Designing a minibinder against a bacterial GIY-YIG nuclease family protein

Target sequence: MEFPGYDKVNVSWEELSGLIDTDAWKTALANQKGVYLITDSSNGKKYVGSATGENMLWGRWKEYIANGNGGNIELKNLDFSYIQKNFRYSILEIYKSTTDDDAILERESWWKELLMTRQFGYNKK

Starting binder, 67 residues: SIEELAELFETFGAKVKKLLRSAGEMSPEEFARFARLIVEAFLDNLRNILEEDAEEEKSGSKSKKKR

Co-folded model of the target and the binder:
Amino acid sequence: MEFPGYDKVNVSWEELSGLIDTDAWKTALANQKGVYLITDSSNGKKYVGSATGENMLWGRWKEYIANGNGGNIELKNLDFSYIQKNFRYSILEIYKSTTDDDAILERESWWKELLMTRQFGYNKK
Amino acid sequence: SIEELAELFETFGAKVKKLLRSAGEMSPEEFARFARLIVEAFLDNLRNILEEDAEEEKSGSKSKKKR
Repeated sequence: MEFPGYDKVNVSWEELSGLIDTDAWKTALANQKGVYLITDSSNGKKYVGSATGENMLWGRWKEYIANGNGGNIELKNLDFSYIQKNFRYSILEIYKSTTDDDAILERESWWKELLMTRQFGYNKK
Repeated sequence: SIEELAELFETFGAKVKKLLRSAGEMSPEEFARFARLIVEAFLDNLRNILEEDAEEEKSGSKSKKKR
């Protein structure tokens, strides 16, 4: 399946698990840093995170596919099957790989405030 | 709770104001997308609070029904 464009990504766990290793999706995500959004479709709670590490968005989202919670203490109380059933993945902003990580962290915080994820979502901080 | 609802409405208003202050730095498409996300978050959180309050009323009503 072709990559739909960063502003149009909105996929379930199952969709992402089938797409993430395709050439189109890996090419699109592996060299872009970003701020992403996870939405729990069962209750509307949101989680905002950023991807600045190895393989950037692709690497981070592969971690979420591998175990559900991506190593996030904020999500570790959720069963893998619950995540597979209910989580959707979207991209809020993308950045060149050369963008300063601190700038991206500031945008992550901006989105947490905008979407109220500290007060009403999964983000503890 | 009434406090949670009040906080949600206050926060929503503040985020709308924050978005409007940034509108000159955004394309119309970006503005529309961000506005939709704020509204979606508001509606999702409102629904969640109302469902939680309904559940608390059923299970915790013994301590709060005395009115």

The site on the target combines helical residues (D7, R107, W110, W111, E113, L114, L115, Q119, F120), strand residues (L37, G44, K45, K46, I91, L92, E93) and the loop residues N43 and M116. Every structure and outcome here is a computed prediction, plausible but untested by experiment.

Each variant makes one swap in the incumbent, the best binder so far, and is compared with it. The first incumbent is the starting binder, which has no reliable placement on the target.

1. Problem: Is E4D, in the binder's first helix, predicted to reduce binding? Solution: No, predicted binding holds. Aspartate keeps the negative charge on a shorter side chain. Neither binder docks convincingly, so there are no contacts to compare, and the incumbent stays.

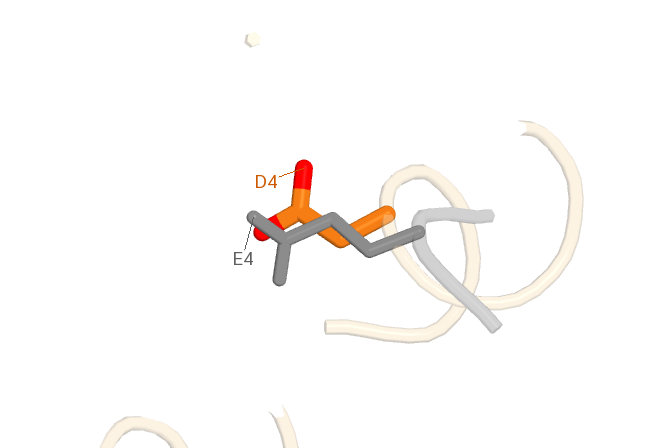
E4D has no target residue near enough to draw; in the close-ups, old side chains are gray, new ones orange and target residues blue. These views use one predicted model apiece and draw its polar contacts as dashes; some don't hold up in repeat predictions, and the text doesn't count them.

2. Problem: Does A41F, in the second helix, undermine the incumbent's modelled binding? Solution: Yes, it does, and the swap is dropped. A methyl group becomes a bulky aromatic ring that may be hard to accommodate, though neither binder has a pose firm enough to confirm this.

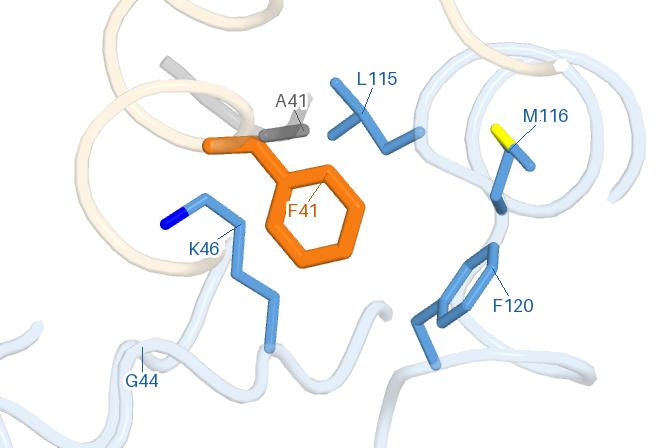
A41F is shown with target K46, L115, M116 and F120.

3. Problem: What is the predicted effect of E52Q, late in the second helix? Solution: Neutral. Glutamine removes the charge while keeping roughly the same shape. The binder still finds no definite placement, and E52 stays.

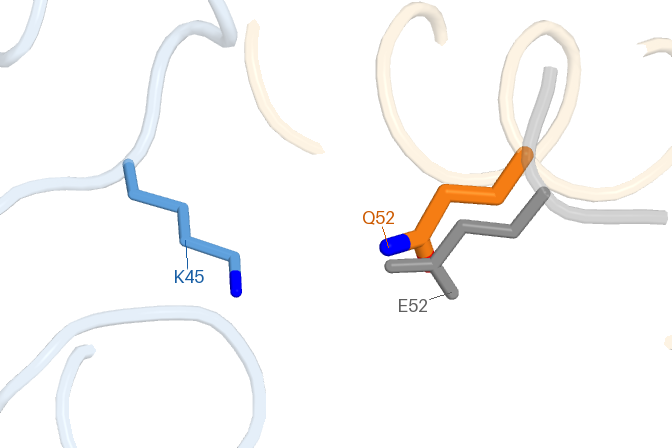
E52Q appears beside target K45.

4. Problem: Would R33L, in the second helix, hurt how this binder sticks? Solution: Yes, it is predicted to hurt. Leucine lacks arginine's charge and side-chain hydrogen bonds, but with both poses uncertain, no particular lost contact can be blamed. R33 stays.

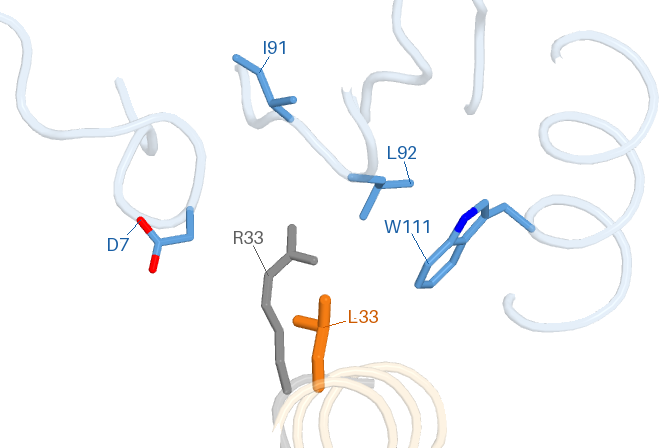
R33L is drawn with target D7, I91, L92 and W111.

5. Problem: How is predicted binding affected by R33K? Solution: Negatively, so R33 stays again. Docking remains unresolved, but since lysine keeps the positive charge, the two swaps together suggest that arginine's reach or its flat guanidinium group matters.

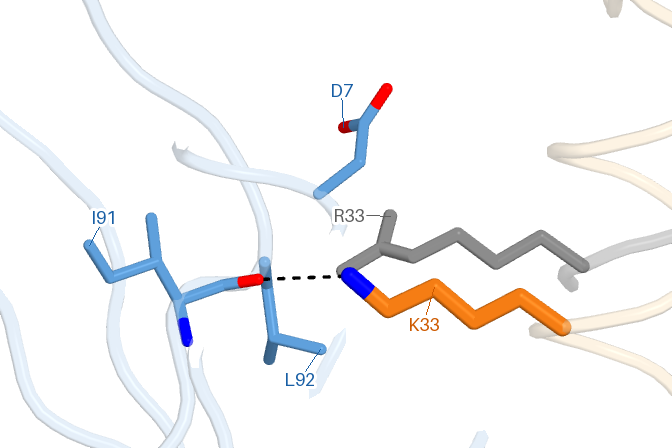
R33K is shown near target D7, I91 and L92.

6. Problem: Does L37N, in the binder's second helix, make it stickier in the model? Solution: No, less sticky, and the swap is discarded. Asparagine is polar and a poorer helix former than leucine. Either property could be the cause, and there is no trustworthy pose to help decide.

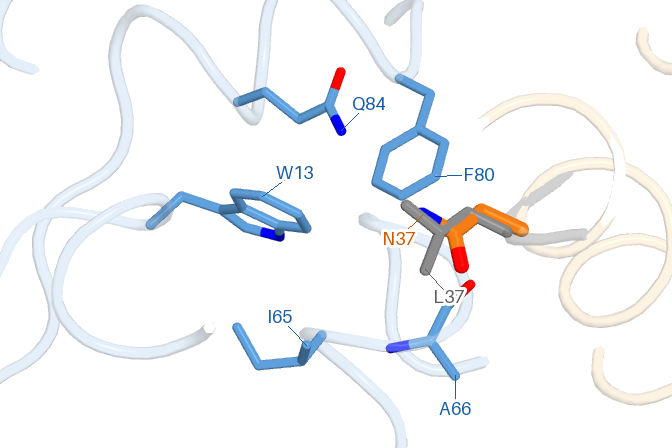
L37N is shown with the old binder laid onto the new pose, near target W13, I65, A66, F80 and Q84.

7. Problem: Is I49V, in the second helix, expected to reduce binding? Solution: No, predicted binding is about the same. Valine is a slightly smaller branched hydrophobic residue. The placement is still undetermined, and the incumbent keeps I49.

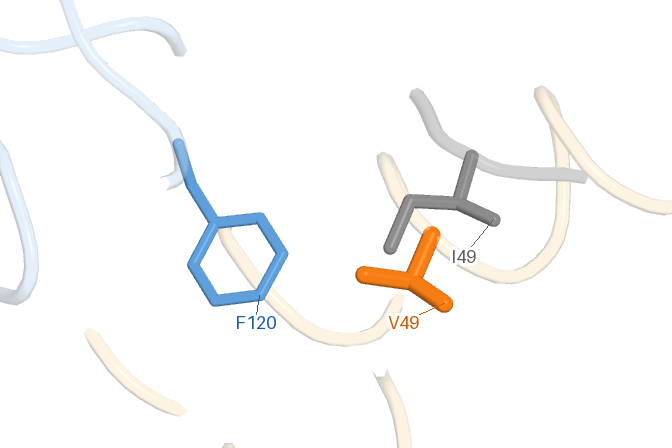
I49V appears next to target F120.

8. Problem: Does E7D, in the binder's first helix, undermine modelled binding? Solution: No, the variant keeps pace without displacing the incumbent. The acid is merely shortened, and neither version settles on the target, so this says little about what the position needs.

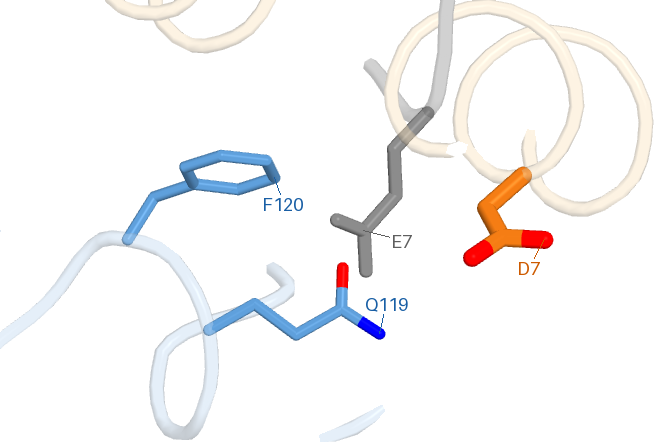
E7D is drawn with target Q119 and F120.

9. Problem: What is the predicted effect of N45T, in the second helix? Solution: Positive, and strongly so. The binder now has a well-defined pose, with T45 resting against target F120. Threonine offers a methyl group where asparagine has a polar amide, which probably suits the aromatic ring better. This variant becomes the incumbent.

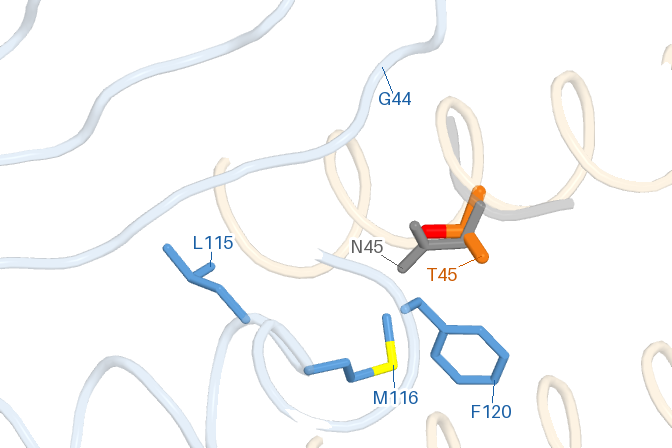
N45T is shown among target G44, L115, M116 and F120.

10. Problem: With T45 in place, would A41F hurt how the binder sticks? Solution: Yes, it is predicted to hurt badly. Binder A41 nestles against target K46 and L115, and with phenylalanine the defined pose disappears. The likely reason is too little room for a ring, which also fits variant 2. A41 stays.

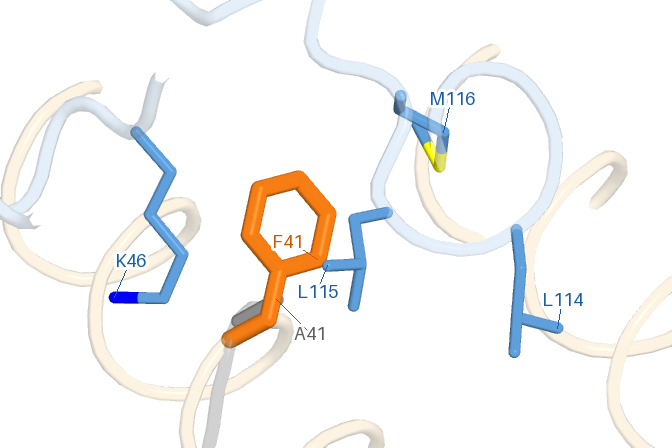
A41F is drawn with target K46, L114, L115 and M116.

11. Problem: How is predicted binding affected by M26W, in the loop between the binder's helices? Solution: Negatively. Both side chains lie against target W110, and the variant even adds a hydrogen bond from binder K15 to the backbone of target E113. The contacts do not explain the decline, though flexible methionine may fit more easily than a rigid ring. M26 stays.

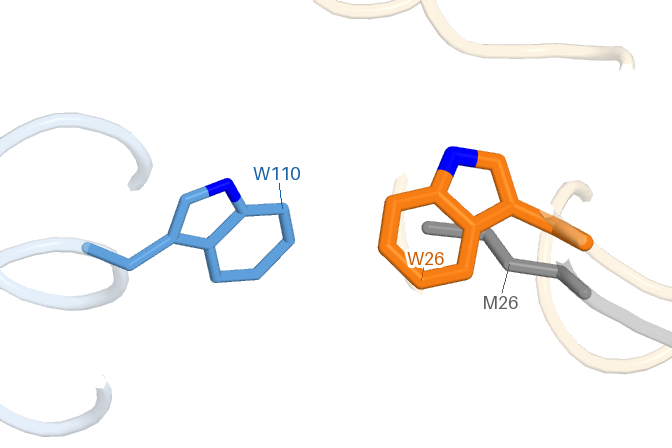
M26W appears beside target W110.

12. Problem: Does K18Q, in the first helix, make the binder stickier in the model? Solution: No, far less sticky. Binder K18 lies along target W110 and forms a salt bridge with target E113. Neutral glutamine cannot make that charge pair, which may be why the docking becomes uncertain. The swap is rejected.

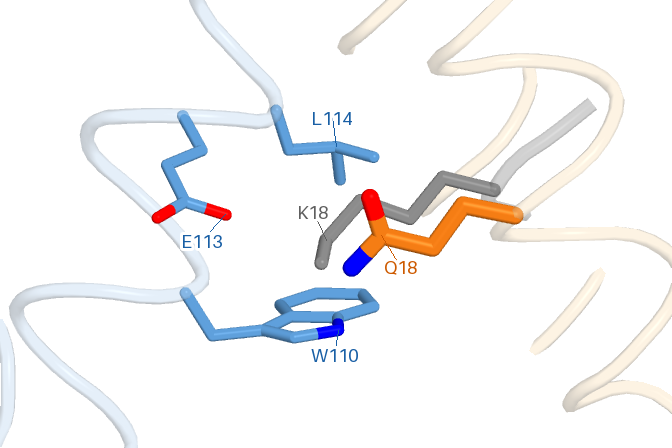
K18Q is shown with target W110, E113 and L114.

13. Problem: Is E7K, in the binder's first helix, predicted to reduce binding? Solution: Yes, it reduces it. Binder E7 touches target F120, and lysine keeps that contact while also reaching target Q119, so the contacts do not account for the loss. Charge reversal may be the cost, since the charge-preserving E7D was neutral, albeit in an undocked binder. E7 stays.

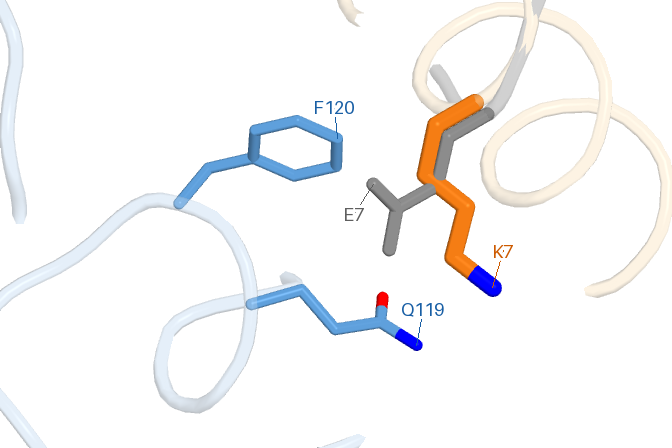
E7K is drawn near target Q119 and F120.

14. Problem: Does D44H, in the second helix, undermine the incumbent's modelled binding? Solution: Yes, severely. Binder D44 sits against target G44 and makes a salt bridge with target K46. Histidine is larger and lacks the negative charge, and either difference could explain why the variant has no dependable pose. D44 is retained.

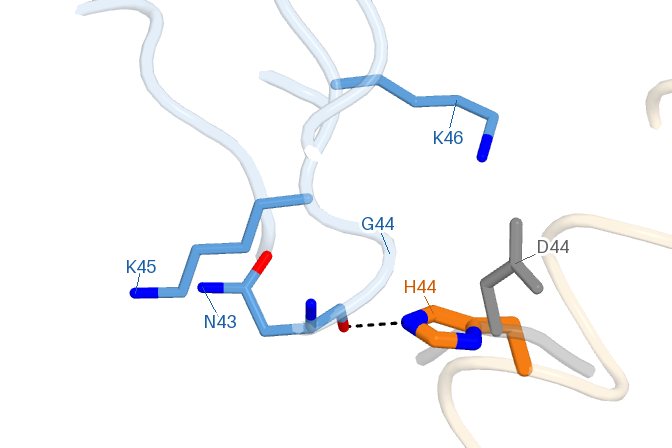
D44H is shown with target N43, G44, K45 and K46.

15. Problem: What is the predicted effect of R33L now that the incumbent docks? Solution: Negative, by a wide margin. Binder R33 contacts target D7 and hydrogen bonds to the backbone of target I91 and L92, and with leucine the placement is lost. Arginine's long, multi-donor side chain seems suited to this stretch of backbone, consistent with lysine also falling short in variant 5. R33 stays.

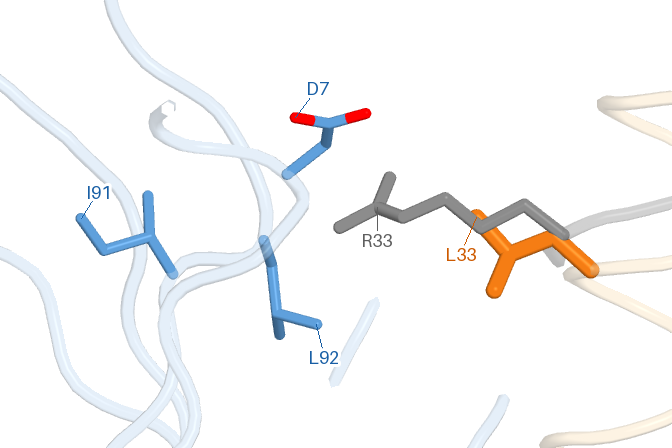
R33L appears with target D7, I91 and L92.

16. Problem: Would K18H hurt how this binder sticks? Solution: Yes, it is predicted to hurt a great deal. Lysine's contact with target W110 and salt bridge to target E113 give way to an uncertain pose. Histidine is shorter and mostly uncharged at neutral pH, so this result and K18Q both point to a need for a long, positive side chain. K18 stays.

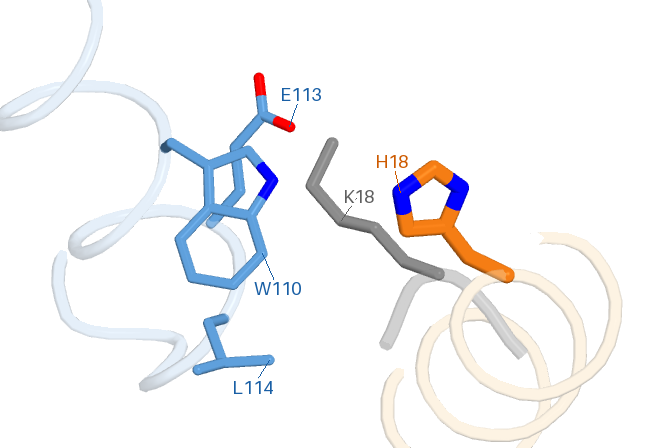
K18H is drawn with target W110, E113 and L114.

17. Problem: How is predicted binding affected by E4A, near the start of the first helix? Solution: Very negatively. Binder E4 only grazes target F120, yet the alanine variant no longer docks reliably. So slight a contact does not explain this. An acid here may help through overall charge or helix stability, which would fit the neutral E4D. E4 is kept.

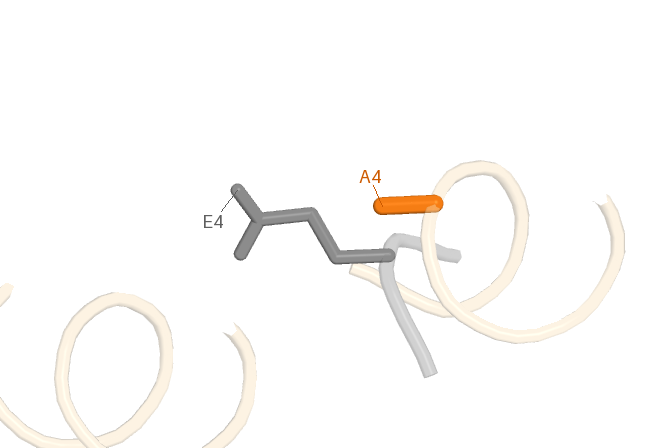
E4A is shown with no target residue close enough to draw.

18. Problem: Does I38L, in the second helix, make the binder stickier in the model? Solution: Yes, much stickier. Both residues press against target L114, while binder K15 loses its contact with that leucine, so the gain is not explained by new partners. Leucine branches farther from the backbone and favors helices more than isoleucine does, which may improve the fit. This variant, carrying T45 and L38, is the new incumbent.

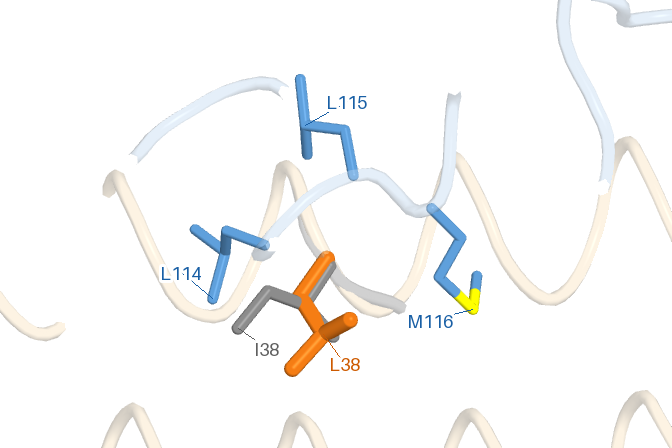
I38L appears with target L114, L115 and M116.

19. Problem: Is K15S, in the first helix, predicted to reduce binding? Solution: No, it increases it. Binder K15 leans on target E113 and M116, whereas S15 hydrogen bonds to the backbone of target E113 and L114 and sits against L114. Binder F34 also gains contact with target E93. A small polar residue probably lets the helix settle closer to the target's backbone. The swap is kept.

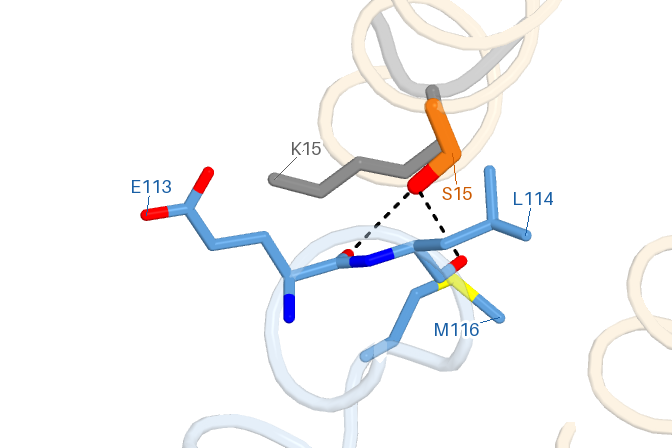
K15S is shown with target E113, L114 and M116.

The best design overall carries N45T, I38L and K15S. It has a confidently modelled interface and is predicted to bind far better than the starting binder.

Final sequence: SIEELAELFETFGASVKKLLRSAGEMSPEEFARFARLLVEAFLDTLRNILEEDAEEEKSGSKSKKKR

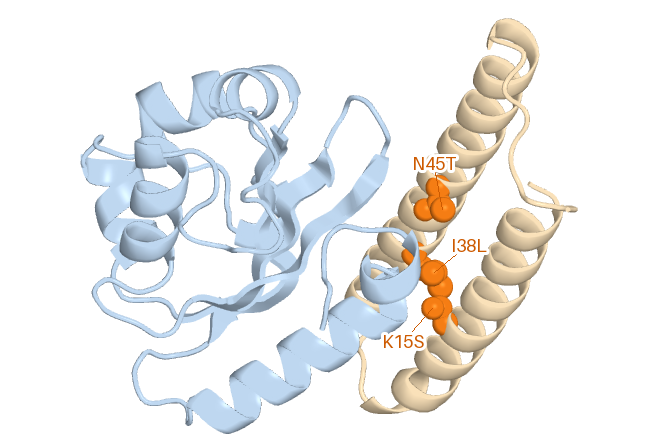
The whole final complex shows the target in pale blue, the binder in pale orange and the side chains that differ from the start as orange spheres.

The predictions favor a binder that covers the target's hydrophobic patch with closely fitting side chains: leucine at 38 against target L114, threonine at 45 against target F120, alanine at 41 against target K46 and L115, and methionine at 26 against target W110. Binder F34 and L37 cover target W111, while binder L8, T11 and I49 help surround target F120. Of these, F34, L8 and T11 were never swapped, so their roles rest on the model's contacts alone.

Around that patch, the predictions favor specific polar partners: lysine at 18 for target E113, aspartate at 44 for target K46, arginine at 33 for the backbone of target I91 and L92, and serine at 15 for the backbone of target E113 and L114. They also favor keeping the acids at binder positions 4 and 7, for less clear reasons. They argue against large rings at 26 or 41, asparagine at 37 or 45, replacing R33 even with lysine, and giving up either salt bridge.